# Mutating a nanobody against a gamma-glutamylcyclotransferase

The target was a glutathione-specific gamma-glutamylcyclotransferase from Alphaproteobacteria, possibly a single domain of the full protein.

Target sequence: MTDDLWVFGYGSLMWRPGFDYLESRPARLFGYHRAFCVYSWYHRGSEDAPGLVVGLDQGGSCIGQAYRIAGTDAKDVIAYLDAREMVTAVYRPIISPIRTAQGKVLARTYIADRSHPQYAGKLPFEDQAEIIRFGVGHSGINTDYLASTVDHLDELGITDGPLHSVHELVFG

Starting nanobody (VHH) sequence: EVQLVESGGGLVQTGDSLRLSCAASGSTSNILISAWFRQAPGKQRELVARVIRGGPPYYADFAKVRFTISRDTAKQTVYLQMSSLRPEDTAVYYCAVKQDGIRYWGQGTQVTVSS

Modelled complex:
């Protein structure tokens, strides 16, 4: 048995993985939760008026999707994920246990680097909403990012309390 | 409307410190971003530092080590503490805030650093 790679997705990876995989499963990551904890100052905001995008922040847990990748593809998939996720270096890779219906596995995922200037910290939901209302960047307006993210979570049947709370404050 | 008044500029010597103040008045209850910009003669206005409500400050590379932005919400004032000043810091320094999607500017305060 070659050593297959497990990857944990919590955001756009869940609806656009961009790699071949042998299987996918619902999974829970412990120790990190999905949050608007990353400033966006190119794609969804500007340097002097940033927006917010999703990252994994320390604490709690996160429901997402686990992907099993064939061991023979693992190096190529890691290279792809690193290029996709580490463009600004605000995200860093970790290996962490995740729980699936078939047991625990070790999975690669990407967490917010709390020492990076783009790490926004644990902002109150009202401040997150205010930043998102007015963020505009090269990939579009921040409210479109919020709406698309929550819509995809809803399509996957994932109710993420913090993100849905911010969505309610912005659109609500 | 928000009105901004900068103060604390002046002529100083290389190595000196200086504290700029920006007092905000008017309808100031929902200021989200407070910032300092500067503009040297013949150059574009550039961000020095900003702070978003509830978050940590951000600094341009030239300011990271030597400058500190802070807010006093009770006085509705934002500060720029500048240390180890150099002749290249000579510029008009502008305070700016963003509230409800609108950016407001002060008139600016001159900082001149002699060698």
């Amino acid at each position: 048995m070659t050593d297959d790679l497990w990857v944990f997705g919590y955001g756009s990876l869940m609806w656009r993985p961009g790699f071949d995989y042998l299987e996918s499963r619902p999974a829970r990551l412990f120790g990190y939760h999905r949050a608007f904890c990353v400033y966006s100052w190119y794609h969804r905001g500007s340097e002097d008026a940033p927006g917010l995008v999703v990252g994994l922040d320390q604490g709690g847990s996160c429901i997402g999707q686990a992907y099993r990748i064939a061991g023979t593809d693992a190096k190529d998939v890691i290279a792809y994920l690193d290029a996709r996720e580490m463009v600004t270096a605000v995200y860093r890779p970790i290996i962490s246990p995740i729980r699936t219906a078939q047991g625990k596995v070790l999975a690669r995922t990407y967490i917010a680097d709390r020492s990076h200037p783009q790490y926004a910290g644990k902002l109150p939901f009202e401040d997150q909403a205010e930043i998102i209302r007015f963020g505009v960047g090269h990939s579009g307006i921040n409210t479109d990012y919020l709406a698309s993210t929550v819509d995809h979570l809803d399509e996957l049947g994932i109710t993420d309390g913090p993100l849905h709370s911010v969505h309610e404050l912005v659109f609500g | 409307e928000v009105q901004l008044v900068e103060s604390g500029g002046g002529l100083v010597q290389t190595g000196d410190s200086l504290r700029l103040s920006c007092a905000a008045s008017g309808s100031t209850s929902n200021i989200l971003i407070s910032a300092w910009f500067r503009q040297a003669p013949g150059k574009q206005r550039e961000l020095v530092a900003r702070v978003i409500r509830g978050g940590p400050p951000y600094y341009a590379d030239f300011a990271k080590v030597r400058f500190t932005i802070s807010r006093d919400t009770a006085k509705q004032t934002v500060y720029l503490q500048m240390s180890s000043l150099r002749p290249e810091d000579t510029a008009v320094y502008y305070c700016a805030v963003k509230q409800d999607g609108i950016r407001y500017w002060g008139q600016g305060t001159q900082v001149t650093v002699s060698s």

The site on the target comprised helical residues D127, E130, I131, R133 and F134, strand residue Y39, and loop residues W41, E47, D48, A49 and P50. Numbering is sequential along each chain and follows no antibody scheme.

Nothing here was measured: all structures and outcomes came from a structure prediction model. Each mutant was made from the best design so far, called the baseline, and compared with it.

## 1. D100->T

Binder D100, in the CDR3 loop, was changed to threonine. The starting design had no reliable placement on the target, so the aspartate had no assignable partners. The mutant was a poorer predicted binder. It too lacked a dependable pose, leaving no contacts to explain the difference, and D100 stayed.

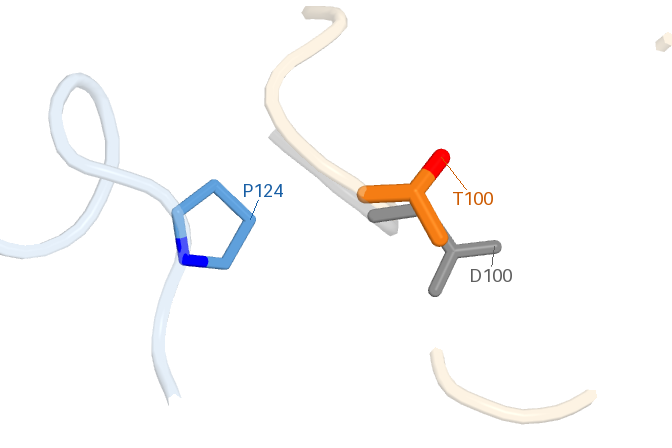
D100->T is shown near target P124 with the old binder laid onto the new pose, the old side chain in gray, the new in orange and the target residue in blue. Here and below, any dashes link polar atoms that lie close in one sampled model; a bond that most other predictions lack is treated as absent in the text.

## 2. K98->I

Isoleucine replaced binder K98 in CDR3, whose contacts were likewise undefined. This gave a better predicted binder, which became the baseline. The nanobody now took up a defined position, with I98 against target F134. An aromatic ring offers a good surface for a branched hydrocarbon, so trading a flexible, charged lysine for isoleucine probably supplied a hydrophobic anchor.

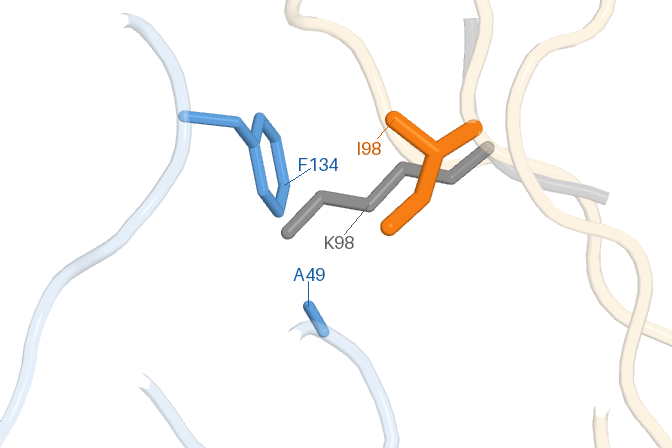
K98->I is shown with target A49 and F134.

## 3. L32->N

Binder L32 in CDR1, which lay against target E130 and I131, became asparagine. The mutant was a far poorer predicted binder and was dropped. It could not be placed reliably. Asparagine is close to leucine in size but polar, and its amide was probably a poor match for I131 and the hydrocarbon stem of E130.

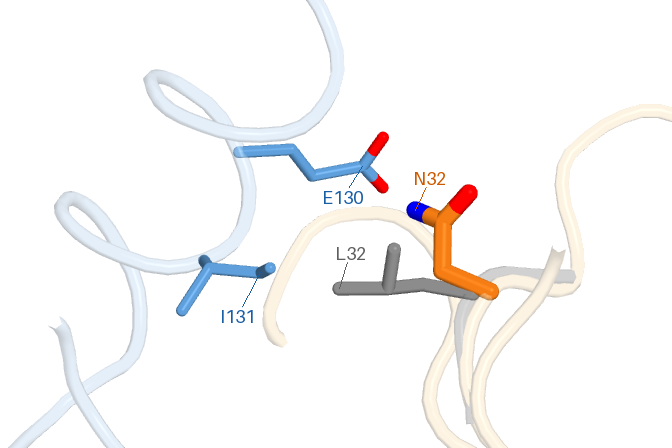
L32->N is laid onto the earlier pose beside target E130 and I131.

## 4. L32->M

The same leucine, resting on target E130 and I131, was exchanged for methionine. A much poorer predicted binder resulted, and L32 was retained. No trustworthy pose emerged. Methionine is hydrophobic too, but longer, unbranched and more flexible, which suggests that leucine's shape mattered as well as its nonpolar character.

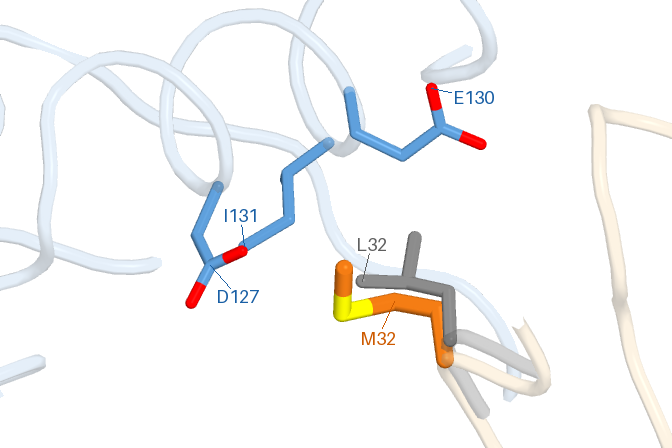
L32->M appears with target D127, E130 and I131.

## 5. I33->A

Binder I33 in CDR1 touched target A49 and was shortened to alanine. As a predicted binder, the mutant was far poorer than the baseline, which stood. Its position on the target was uncertain. Because A49 offers only a methyl side chain, the binder may have needed a bulkier residue to fill the space beside this loop.

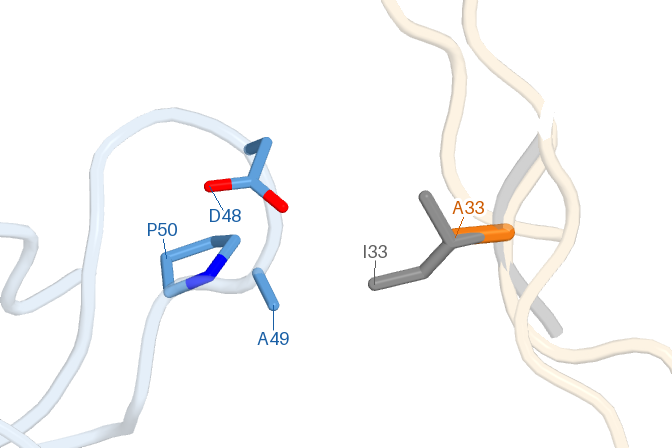
I33->A is overlaid on the earlier pose with target D48, A49 and P50.

## 6. I98->M

Methionine took the place of binder I98, the CDR3 residue lying against target F134. The mutant was a poorer predicted binder, so isoleucine stayed. As with lysine at this position, there was no dependable pose. Both are long, flexible side chains, and the stiffer, beta-branched isoleucine probably presented a better-defined surface to the ring.

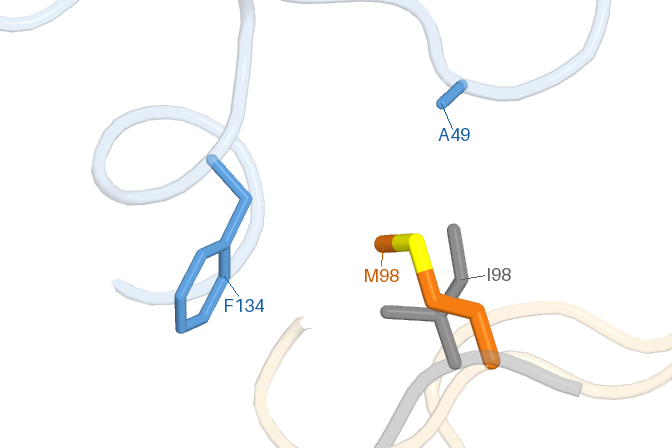
I98->M is shown beside target A49 and F134.

## 7. R53->T

Binder R53 in CDR2, which formed a salt bridge with target D127, was mutated to threonine. This made a far poorer predicted binder and was not kept. The complex no longer had a reliable arrangement. Threonine is short and neutral, so the likely cost was the loss of a positive charge able to reach the acidic face of the helix.

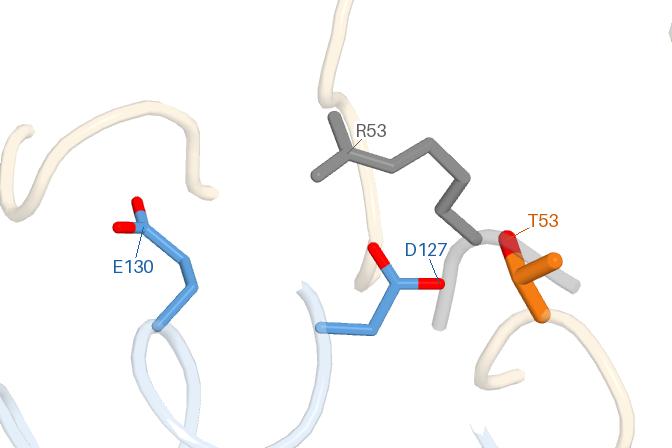
R53->T is shown with target D127 and E130.

## 8. G54->N and I102->V

This mutant combined G54->N in CDR2 with I102->V in CDR3. Binder G54 had no consistent target contact, while I102 only grazed target F134. Together the mutations produced a far better predicted binder, and both entered the baseline.

N54 still had no regular partner and V102 still only brushed F134, but binder R53 now lay against target D127 in addition to pairing with its charge. The mutations may have acted indirectly, by adjusting the loops. Their own contacts did not explain the gain, and neither could be credited alone.

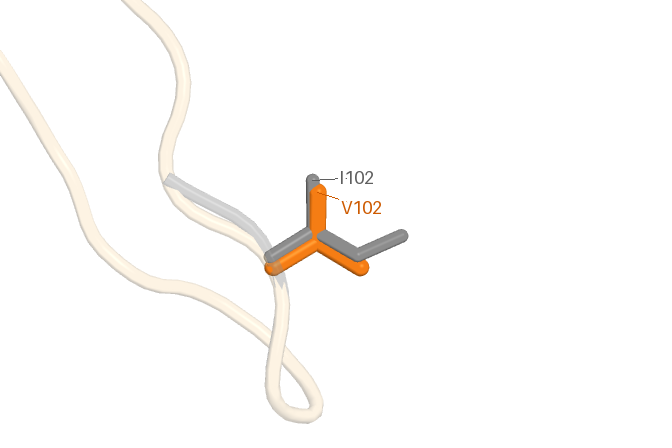
I102->V is shown with no target residue close enough to be drawn.

## 9. N30->D

Binder N30 in CDR1, in light contact with target E130, became aspartate. The result was a poorer predicted binder, leaving the baseline unchanged. D30 put a negative charge close to that of E130. Since asparagine and aspartate have nearly the same shape, repulsion was the simplest explanation.

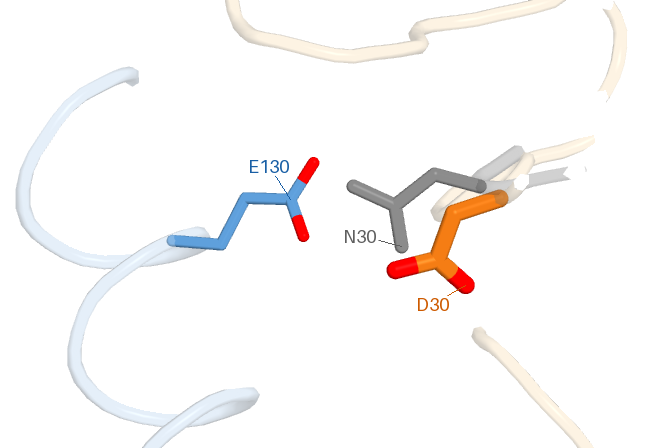
N30->D appears next to target E130.

## 10. I52->V

Valine replaced binder I52 in CDR2, which sat against target Y39 and P50. The mutant was a much poorer predicted binder and was discarded. V52 kept the contact with Y39 but lost P50. Valine is only one carbon smaller, so isoleucine's extra reach was probably needed to span the tyrosine and proline rings.

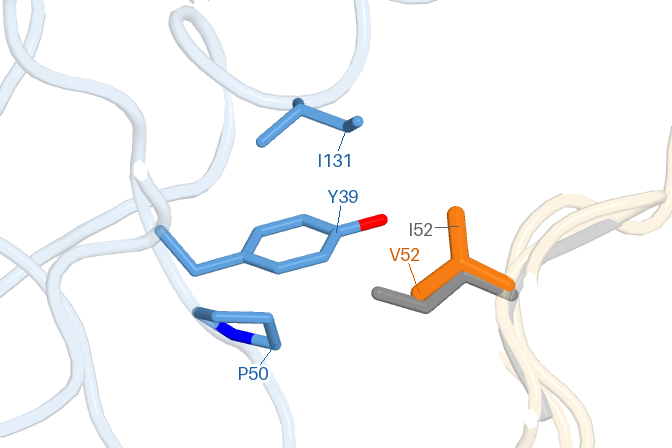
I52->V is shown among target Y39, P50 and I131.

## 11. G101->N

Binder G101 in CDR3, which just skimmed target F134, was changed to asparagine. The mutant was a better predicted binder and took over as the baseline. N101 rested against target R133. Elsewhere, binder N30 gained a hydrogen bond to target E130, while binder D100 lost its backbone hydrogen bond to that residue. Adding a side chain where glycine had none probably extended the interface, though the rearrangement around E130 may also have contributed.

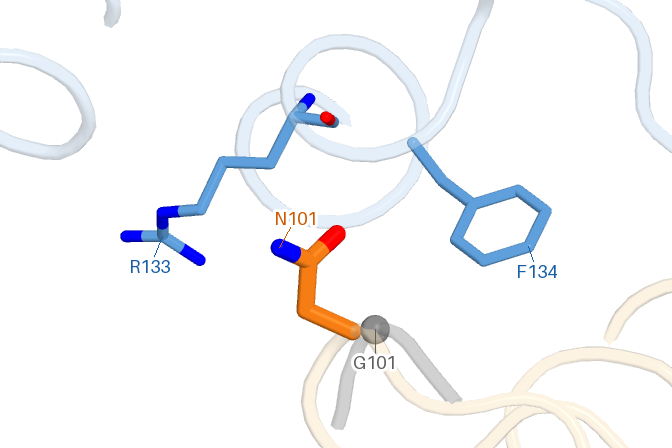
G101->N is shown with target R133 and F134.

## 12. I33->N and V102->L

Here I33->N in CDR1 was paired with V102->L in CDR3. Binder I33 had lain against target A49, and V102 had marginal contact with target F134. The double mutant was a far poorer predicted binder, and neither mutation was kept. It had no reliable placement. Losing hydrophobic bulk beside A49 would fit the earlier alanine result, but an effect of L102 could not be separated out.

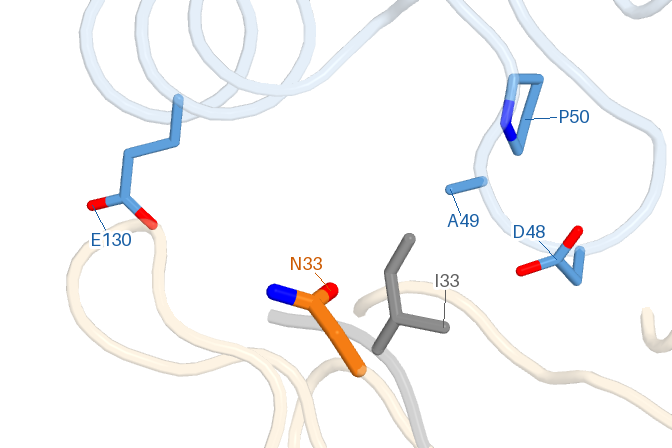
I33->N is laid onto the earlier pose with target D48, A49, P50 and E130.

## 13. R53->Y

Tyrosine was substituted for binder R53, which by now leaned on target D127 and formed salt bridges with both D127 and E130. A far poorer predicted binder came of it, so arginine remained. The mutant's pose was unresolved. Tyrosine is large but neutral; taken with the threonine result, this suggests that bulk could not replace positive charge here.

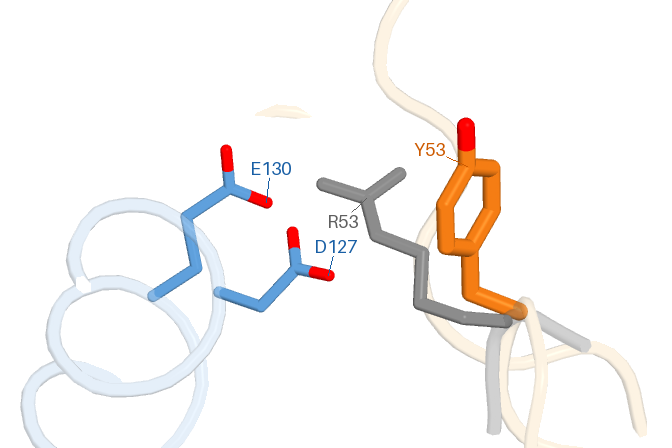
R53->Y is overlaid on the earlier pose near target D127 and E130.

## 14. I52->V

Binder I52 was changed to valine in the baseline carrying N101, where the isoleucine touched target I131 as well as Y39 and P50. The mutant was again a much poorer predicted binder and was set aside. This time no dependable pose remained. The agreement between the two backgrounds supported the idea that this hydrophobic patch needed isoleucine's full length.

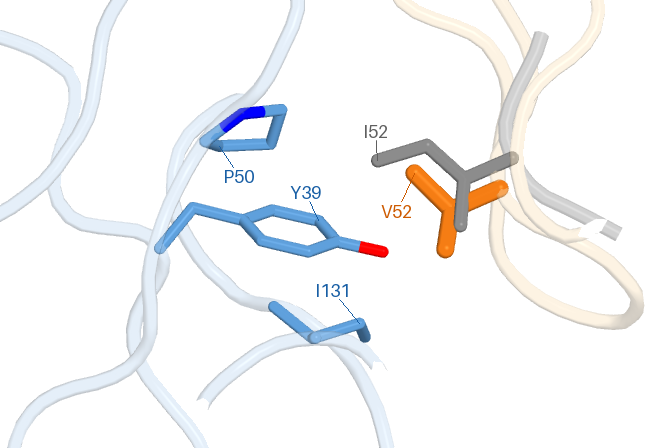
I52->V appears with target Y39, P50 and I131.

## 15. R103->L

Binder R103 in CDR3 made a salt bridge with target D48 and lay against target F134 before it was mutated to leucine. The mutation yielded a far poorer predicted binder and was not carried forward. The nanobody's placement became uncertain. Leucine might suit an aromatic ring, but it cannot pair with a carboxylate, so it probably failed to link the target's loop and helix as arginine had.

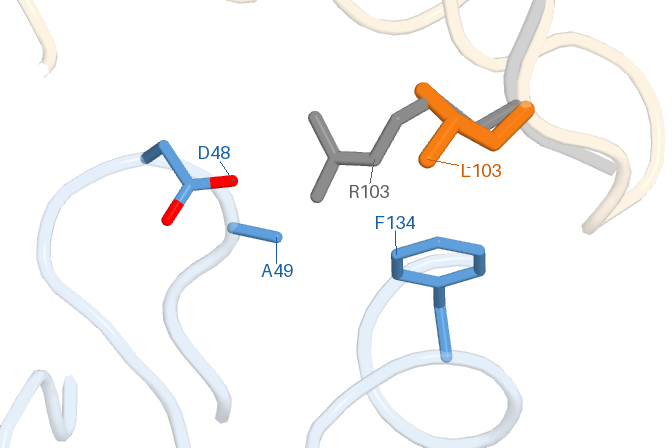
R103->L is laid onto the earlier pose with target D48, A49 and F134.

## 16. L32->T

Threonine replaced binder L32, still seated against target E130 and I131. This mutant was a far poorer predicted binder, and the baseline held. No reliable complex was obtained. Threonine is shorter and more polar than leucine; alongside asparagine and methionine, it pointed to a need for both leucine's shape and its hydrophobicity.

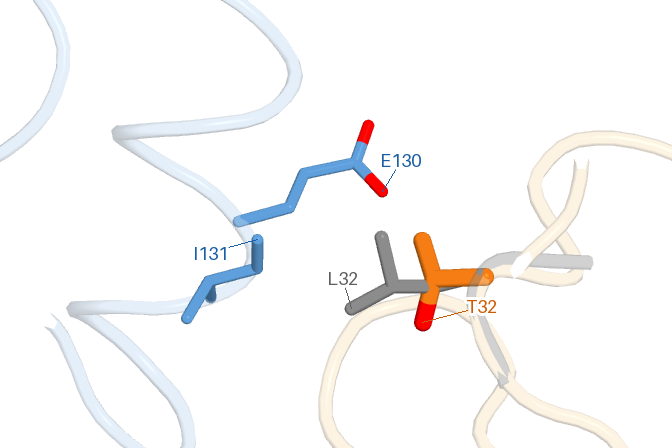
L32->T is overlaid on the earlier pose beside target E130 and I131.

## The final design

The best design was mutant 11, which carried G54->N, K98->I, G101->N and I102->V. It was a far better predicted binder than the starting nanobody, with a well-defined modelled interface.

Final sequence: EVQLVESGGGLVQTGDSLRLSCAASGSTSNILISAWFRQAPGKQRELVARVIRNGPPYYADFAKVRFTISRDTAKQTVYLQMSSLRPEDTAVYYCAVIQDNVRYWGQGTQVTVSS

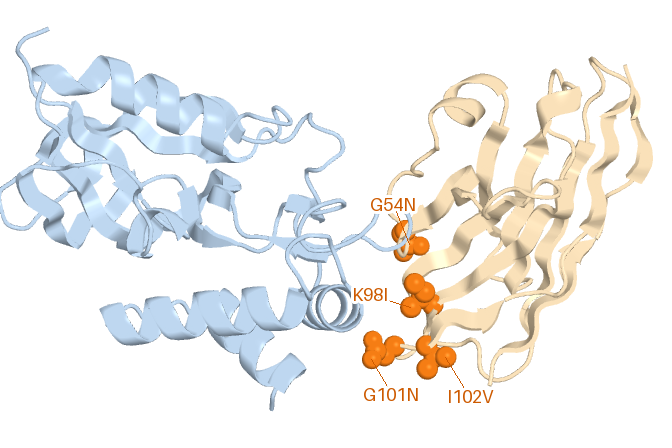
The whole final complex is shown with the target in pale blue, the binder in pale orange and the side chains that differ from the start as orange spheres.

## What this target wants from a binder

The predictions favor closely fitted, branched hydrophobic side chains: binder L32 against target E130 and I131, I33 against A49, I52 against Y39, P50 and I131, and I98 against F134. They also favor long, positive side chains facing the acidic residues, with binder R53 reaching target D127 and E130, and binder R103 pairing with target D48 while covering F134.

Neutral amides suited the helix, where binder N30 hydrogen-bonded to target E130 and binder N101 met target R133. Binder N54 and V102 were supported only as a pair. Binder F37, L47, R50 and Y58 also lined the target's loop residues, with R50 and Y58 hydrogen-bonding to target E47, but their preferences went untested.

The predictions argue against shrinking the hydrophobic anchors, making them polar or more flexible, replacing R53 or R103 with neutral residues, or placing an acid at binder position 30. Binder D100 also ended up near the like charge of target E130, but its only replacement, tried before a pose was established, was a poorer predicted binder, so removing that charge cannot be assumed to help.